Side-chain substitutions in a minibinder for Arabidopsis makorin

The target is the E3 ubiquitin-protein ligase makorin (MKRN) of Arabidopsis thaliana: MSDRILCKFFVHGSCLKGENCEFSHDSKDPPNNVCTFYQKRICLYGSRCRYDHVRAASNLPLSSDSESLDRSISTTPSRHLQQQGDNNDGDKSSNVYCIHPREYPICSFAAAGDCPRGNQCPHMHGDLCNTCGKKCLHPFRPEEREEHTKECEKKQKHIEALKQSQDIECSVCLDRILSKATPGERKFGLLTECDHPFCIQCIRNWRSSAPVSGMDVNSTLRACPICRKLSYFVVPSVVWYSSPEEKKEIIDIYKAKLRSIDCKHFNFGNGNCPFGASCFYKHAYSDGHLEEVVLRHLGSQEGETVITDSIRLSEFLGGLQIF

The starting design is an 81-residue minibinder: SKVKIVVTVEGDPEELKRIAVSLRILARKLNLKVEVTIETDGTTITVKVEGSPVEVEWFREILEMLAKKYGAQVTVVEIES

Backbone model:
């Protein structure tokens, strides 16, 4: 149930909505309340605002028509932003037409990149995002601005990585890896200990080849075909890196994915994982709690010293040289 | 001590051209102490590899992996020095 607020355009003989007007054309109804957003110089409606634009020193008379309170239903709902110590209970039924700046929507056309109304648009246009070039940043919602900026920069960084990866050729087959026919073939196989690029198929085939009699199996299975450096793992990626930091990020994302998958060897506590604390997969019991990892320090003399810190996946990669 | 092998690669002529280019590039890039001679005849590549047993075997593994990728057949014959 809404209070009827007198249409100020009807009072001045300028309302064009007639019977379709959402405001009252009954001169006995109370007039619009004073616009608090105008007094803070943040009202965006200007002359189209349904509230009165009065300077701050003369605002919000406490004698504003409290008789409108009886139009509210019995239960007293929460009051709107006109909370200036006014004991007039009628104000609880007032609708503030000027909304808080945070609640103003931005123009969706401008946010998508192009508003056909240009400077004549009646809606607020967002601030320009320097990354995507769209007017999509809400001026009064810093959390949305920050979220967009992070996601937009992430998308742009990925696009740049794809562009830089287009010309990279497999060190074995010499094909451009991203020019292969299927998405499954358009993947790099990263080695942790060297920077030689391979398509995922070539490096997996190399590492799955049967050892030739007389050759060291570990050297063949884990050695880079080009430089012979040992890398325990092949990390698949749809992009190549241009720095050690980007390489580390790709590896860390892959390890995080493996940590979300239950280890088949651990089998919810019913099996033995040969990698123990060094396993990349999740070691969770059937109730969901994780296996507790204990590290033992064996360098003790009399009175053994026990270290109970867990071994993390990132520490495992950093410690591969120990094996 | 030195080992000499002769590898015959048979397959589609276009795939053989790719294999031959790859082998010439890899022979330079691998810094293997091997002598490699590559002769191409339409449907056949003949690769002669001479060097230490480990270096020759390393090159042979790469050659077989490339041939497998391109669906080529490989025959290896070891020749006494």
């Amino acid at each position: 149930m809404s209070d009827r607020i007198l249409c100020k355009f009807f009072v001045h003989g300028s309302c064009l909505k007639g019977e379709n007007c959402e405001f009252s054309h009954d001169s006995k109804d109370p007039p619009n309340n004073v616009c608090t957003f105008y007094q803070k110089r943040i009202c965006l409606y200007g002359s189209r605002c349904r509230y009165d634009h009065v300077r701050a020193a003369s605002n919000l008379p406490l004698s504003s028509d409290s008789e409108s309170l009886d139009r509210s239903i019995s239960t007293t709902p929460s009051r709107h932003l006109q909370q200036q110590g006014d004991n007039n209970d009628g104000d609880k039924s007032s609708n503030v037409y000027c909304i808080h700046p945070r609640e103003y929507p931005i123009c969706s056309f401008a946010a998508a990149g192009d508003c056909p109304r240009g400077n004549q648009c009646p809606h607020m246009h967002g601030d320009l995002c320097n990354t995507c070039g769209k007017k999509c940043l809400h001026p009064f919602r810093p959390e949305e601005r920050e979220e967009h900026t992070k996601e937009c920069e992430k998308k742009q960084k990925h696009i740049e990585a794809l562009k830089q990866s287009q010309d990279i050729e497999c060190s074995v087959c010499l094909d451009r890896i991203l020019s292969k026919a299927t998405p499954g073939e358009r993947k790099f196989g990263l080695l942790t200990e060297c920077d030689h690029p391979f398509c995922i198929q070539c490096i997996r085939n190399w590492r799955s080849s049967a050892p030739v009699s007389g050759m060291d199996v570990n050297s063949t299975l884990r050695a880079c075909p080009i430089c012979r450096k040992l890398s325990y793992f092949v990390v698949p990626s749809v992009v190549w890196y241009s720095s050690p930091e980007e390489k580390k990020e790709i590896i860390d994302i892959y390890k995080a994915k493996l940590r979300s998958i239950d280890c088949k060897h651990f089998n919810f506590g019913n099996g033995n994982c040969p990698f123990g604390a060094s396993c990349f997969y999740k070691h969770a019991y059937s109730d969901g709690h994780l296996e507790e990892v204990v590290l033992r320090h064996l360098g003790s003399q009399e009175g053994e010293t026990v270290i109970t810190d867990s071994i993390r996946l990132s520490e495992f990669l950093g410690g591969l040289q120990i094996f | 001590s030195k080992v000499k092998i002769v590898v015959t690669v048979e397959g589609d002529p276009e795939e053989l051209k790719r294999i031959a280019v790859s082998l010439r590039i890899l022979a330079r890039k691998l810094n293997l102490k091997v002598e490699v001679t590559i002769e191409t005849d339409g449907t056949t590549i003949t690769v002669k590899v001479e060097g230490s047993p480990v270096e020759v075997e390393w090159f042979r593994e790469i050659l077989e992996m490339l041939a497998k990728k391109y669906g080529a057949q490989v025959t290896v014959v070891e020749i006494e020095s």

The target site includes a loop running from S171 to D175, helical residues such as C202, W206 and T220, and further loops bearing P211, V212, P225, I226 and R228. All structures and outcomes here are computed predictions rather than measurements.

Round 1 makes the substitution I62F in the binder's second helix. The starting design has no reliable placement on the target, so I62 has no assignable partners. The I62F variant is predicted to bind less avidly than the start. It too lacks a reliable placement, so contacts cannot explain the result, and the start remains the current lead.

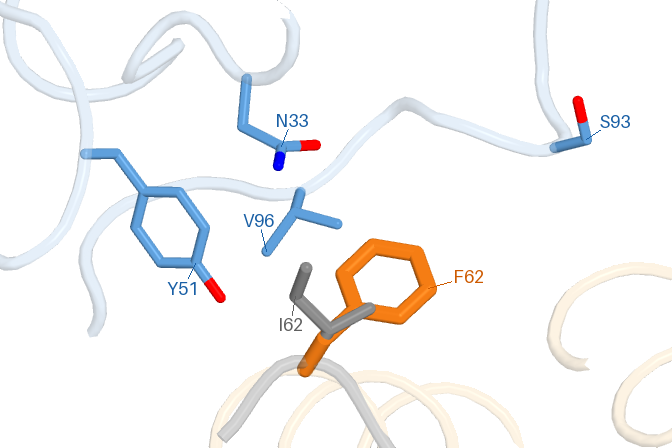
I62F with target N33, Y51, S93 and V96 in blue, the old side chain in gray and the new in orange, and the old binder overlaid on the new pose. Only one of the repeated predictions is pictured each time, with dashes for its possible hydrogen bonds; the discussion ignores those that don't recur across predictions.

Round 2 tries E55Y in the same helix, where the glutamate's partners are equally uncertain. According to the model, E55Y likely diminishes binding. The tyrosine gives no settled complex to interpret and is set aside.

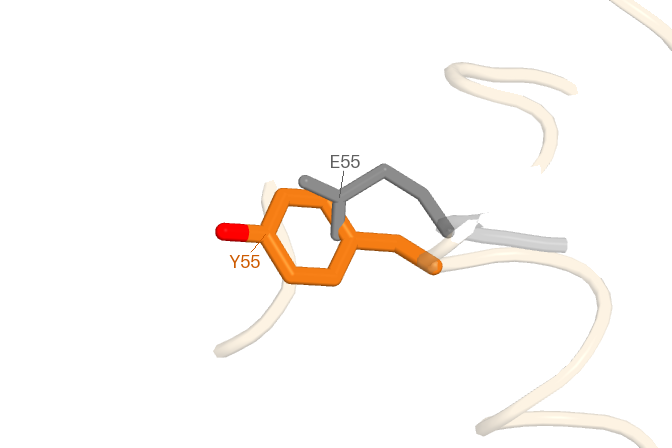
E55Y, with the old binder overlaid on the new pose and no target residue near enough to draw.

Round 3 returns to I62, still without defined contacts, and makes I62L. The predicted interaction is strengthened, and this variant becomes the current lead. L62 rests against target V172 and W206. Leucine, which branches farther from the backbone than isoleucine and is smaller than phenylalanine, probably fits this nonpolar patch better than either.

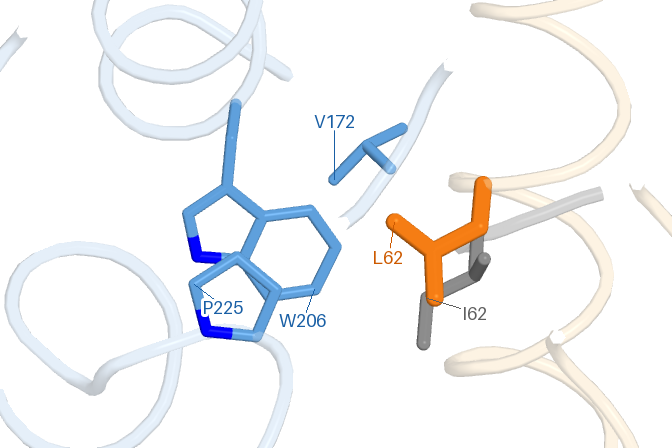
I62L with target V172, W206 and P225.

Round 4 introduces L66W at a second-helix leucine that touches target V172 and C173. The computed verdict is greatly reduced binding. The binder no longer docks convincingly, perhaps because the bulky indole cannot fit against this loop.

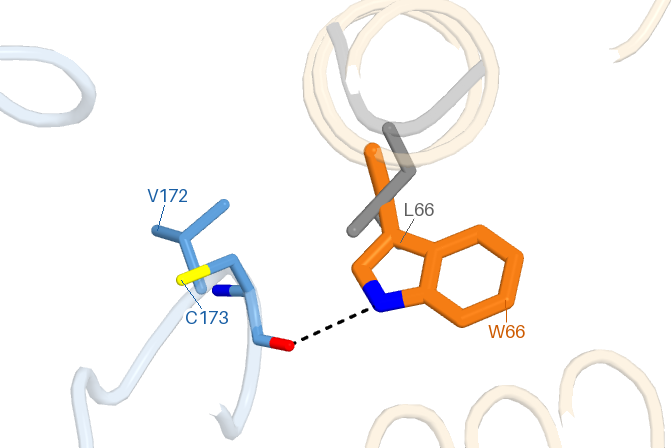
L66W with target V172 and C173.

Round 5 moves to the first helix with L26D, replacing another leucine that meets target V172. Predicted binding worsens sharply, and the binder's placement becomes uncertain. A likely cause is the cost of stripping water from a carboxylate beside a nonpolar valine.

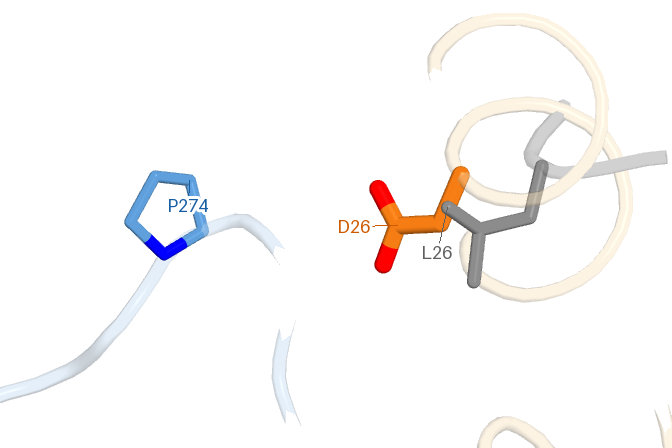
L26D with target P274, the old binder overlaid on the new pose.

Round 6 tests L30R at a first-helix leucine lying against target I226. The variant is expected to bind far less avidly than the current lead. No dependable complex remains, which suggests that a long, charged side chain cannot replace this hydrophobic contact.

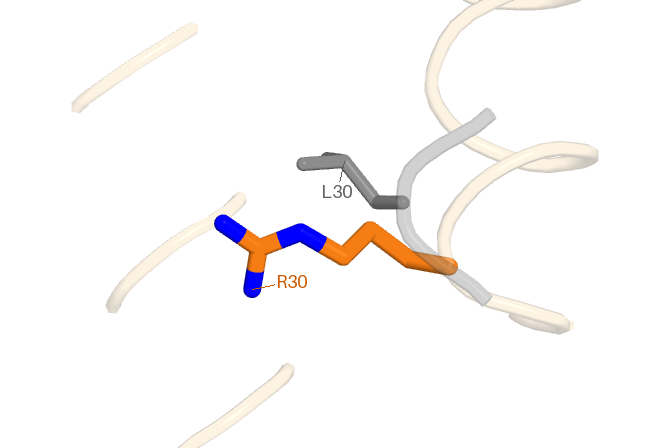
L30R, with the old binder overlaid on the new pose and no target residue within drawing range.

Round 7 makes L62T, changing the leucine that touches target V172 and W206. By the model's account, L62T likely diminishes binding greatly. The defined docking is lost. Threonine is short, polar and, like isoleucine, branched next to the backbone, so it probably cannot fill the same space. L62 stays.

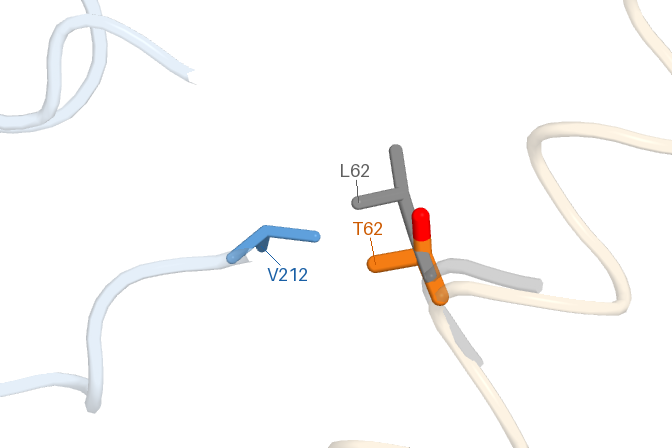
L62T with target V212, the old binder overlaid on the new pose.

Round 8 introduces V21R at a first-helix valine with no consistent target partner. The modelled interaction is greatly strengthened, and V21R joins I62L in the current lead. R21 lies against target L174, presumably because its long aliphatic stem reaches where valine cannot. Elsewhere, binder K29 gains contact with target I226, while binder E55 loses its salt bridge to target R228, so a shift in seating may also contribute.

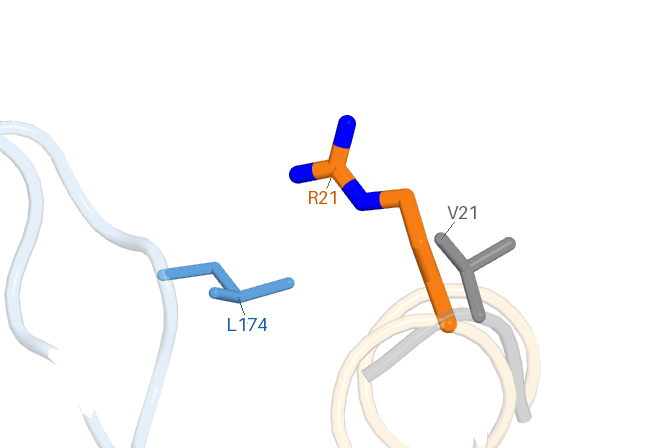
V21R with target L174.

Round 9 tries E61F at a second-helix glutamate that leans on target W206. The predicted verdict is essentially unchanged binding, and the current lead stands. F61 keeps W206 and adds target A210, P211 and V212. However, binder R18 loses its salt bridge to target D175, and binder V54 and E57 part from target M215 and S213, respectively. The gains and losses may cancel.

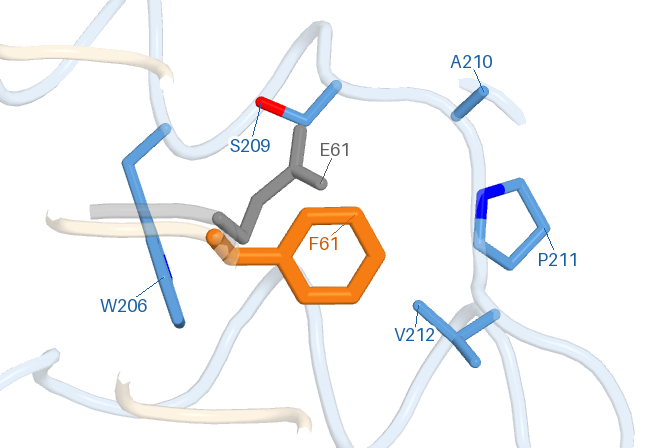
E61F with target W206, S209, A210, P211 and V212.

Round 10 makes L30Y, again replacing the leucine beside target I226. Binding is expected to worsen severely. The variant has no trustworthy docking. Since arginine fares similarly, this position seems to suit a compact nonpolar side chain better than a larger one with a polar tip.

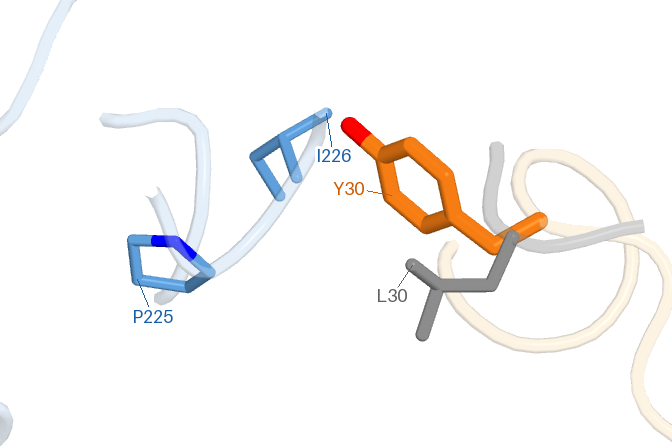
L30Y with target P225 and I226.

Round 11 tests E61M at the glutamate that contacts target W206. This variant is predicted to bind more avidly than the current lead, and takes its place. M61 touches target W206, P211 and T220. Binder V54 and E57 lose the same contacts as with phenylalanine, but the R18 salt bridge is not lost. Flexible methionine may add nonpolar contact with less disturbance than a rigid ring.

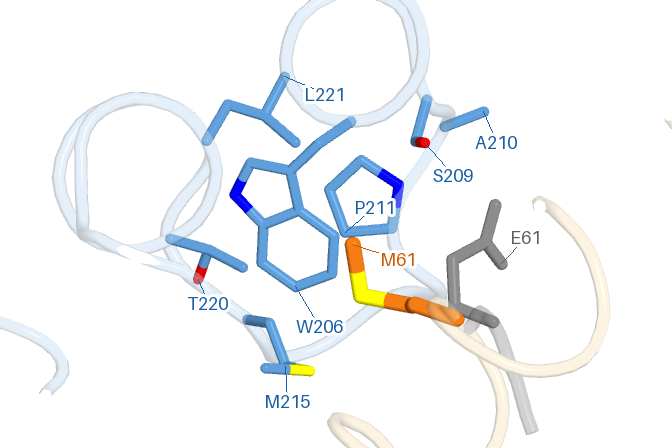
E61M with nearby target residues, including W206, P211, M215 and T220.

Round 12 introduces W58I in the second helix. The tryptophan touches target W206, T220, A223, P225 and R228, and hydrogen-bonds to the P225 backbone. The model's verdict is roughly unchanged binding, so W58 is retained. I58 keeps contact with W206, P225 and R228 but cannot form that hydrogen bond, and binder S22 loses its own to the target C173 backbone. Meanwhile, binder E55 regains its salt bridge to target R228, binder L62 reaches target P225, and binder M61 trades target P211 and T220 for V212. These adjustments plausibly compensate for the smaller side chain.

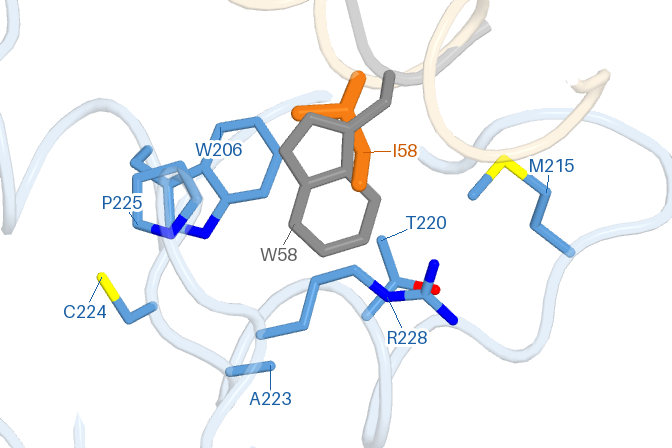
W58I with nearby target residues, including W206, T220, A223, P225 and R228.

Round 13 makes L26F at a leucine that now only grazes target S171, V172 and I226. The model indicates that L26F likely diminishes binding. F26 sits against V172 and I226, and binder K69 gains target C202. Yet binder L30 loses target I226, binder L62 loses target V172, and the S22 hydrogen bond disappears. The ring appears to win its contacts at its neighbours' expense.

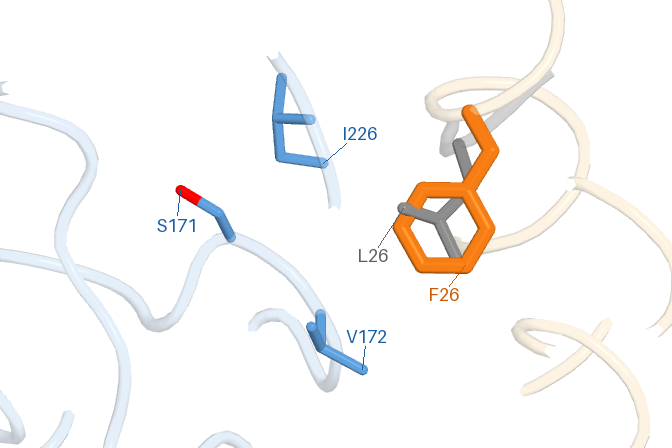
L26F with target S171, V172 and I226.

Round 14 tries K69H. This second-helix lysine touches target C173, forms a salt bridge with target D175 and lies near the like charge of target K180. The computed interaction is weakened. H69 contacts target C173 and C202, binder K68 reaches target L320, and binder Y70 touches C173 and hydrogen-bonds to its backbone. The salt bridge is gone, however, and binder E57, W58 and L62 lose target M215, A223 and V172, respectively. Those losses probably outweigh the new contacts and any relief of repulsion.

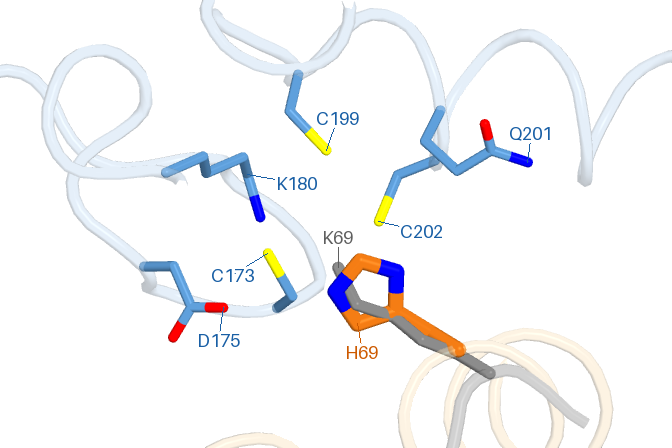
K69H with nearby target residues, including C173, D175, K180 and C202.

The best design overall carries V21R, E61M and I62L. It has a confidently modelled interface and is predicted to bind far better than the start.

Its sequence is: SKVKIVVTVEGDPEELKRIARSLRILARKLNLKVEVTIETDGTTITVKVEGSPVEVEWFRMLLEMLAKKYGAQVTVVEIES

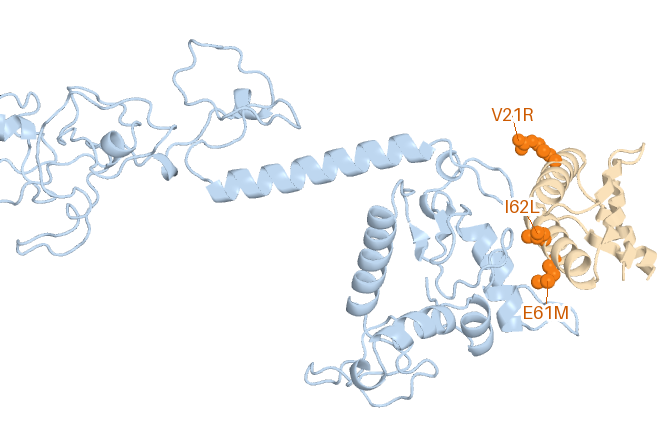
The final complex, with the target in pale blue, the binder in pale orange and side chains that differ from the start as orange spheres.

The predictions favor a largely nonpolar second-helix face, with binder W58, M61, L62 and M65 around target W206, and binder L62 and L66 against target V172. Among the residues tried, leucine does best at 62 and methionine at 61, while 58 accepts isoleucine about as well as tryptophan. At 69, lysine, which pairs with target D175, is preferred to histidine.

On the first helix, they favor a long arginine at 21 reaching target L174, beside binder S22 and I25, and leucines at 26 and 30 facing target V172 and I226. They argue against charge at 26 or 30, branching next to the backbone at 62, and aromatic bulk at 26, 30, 62 or 66.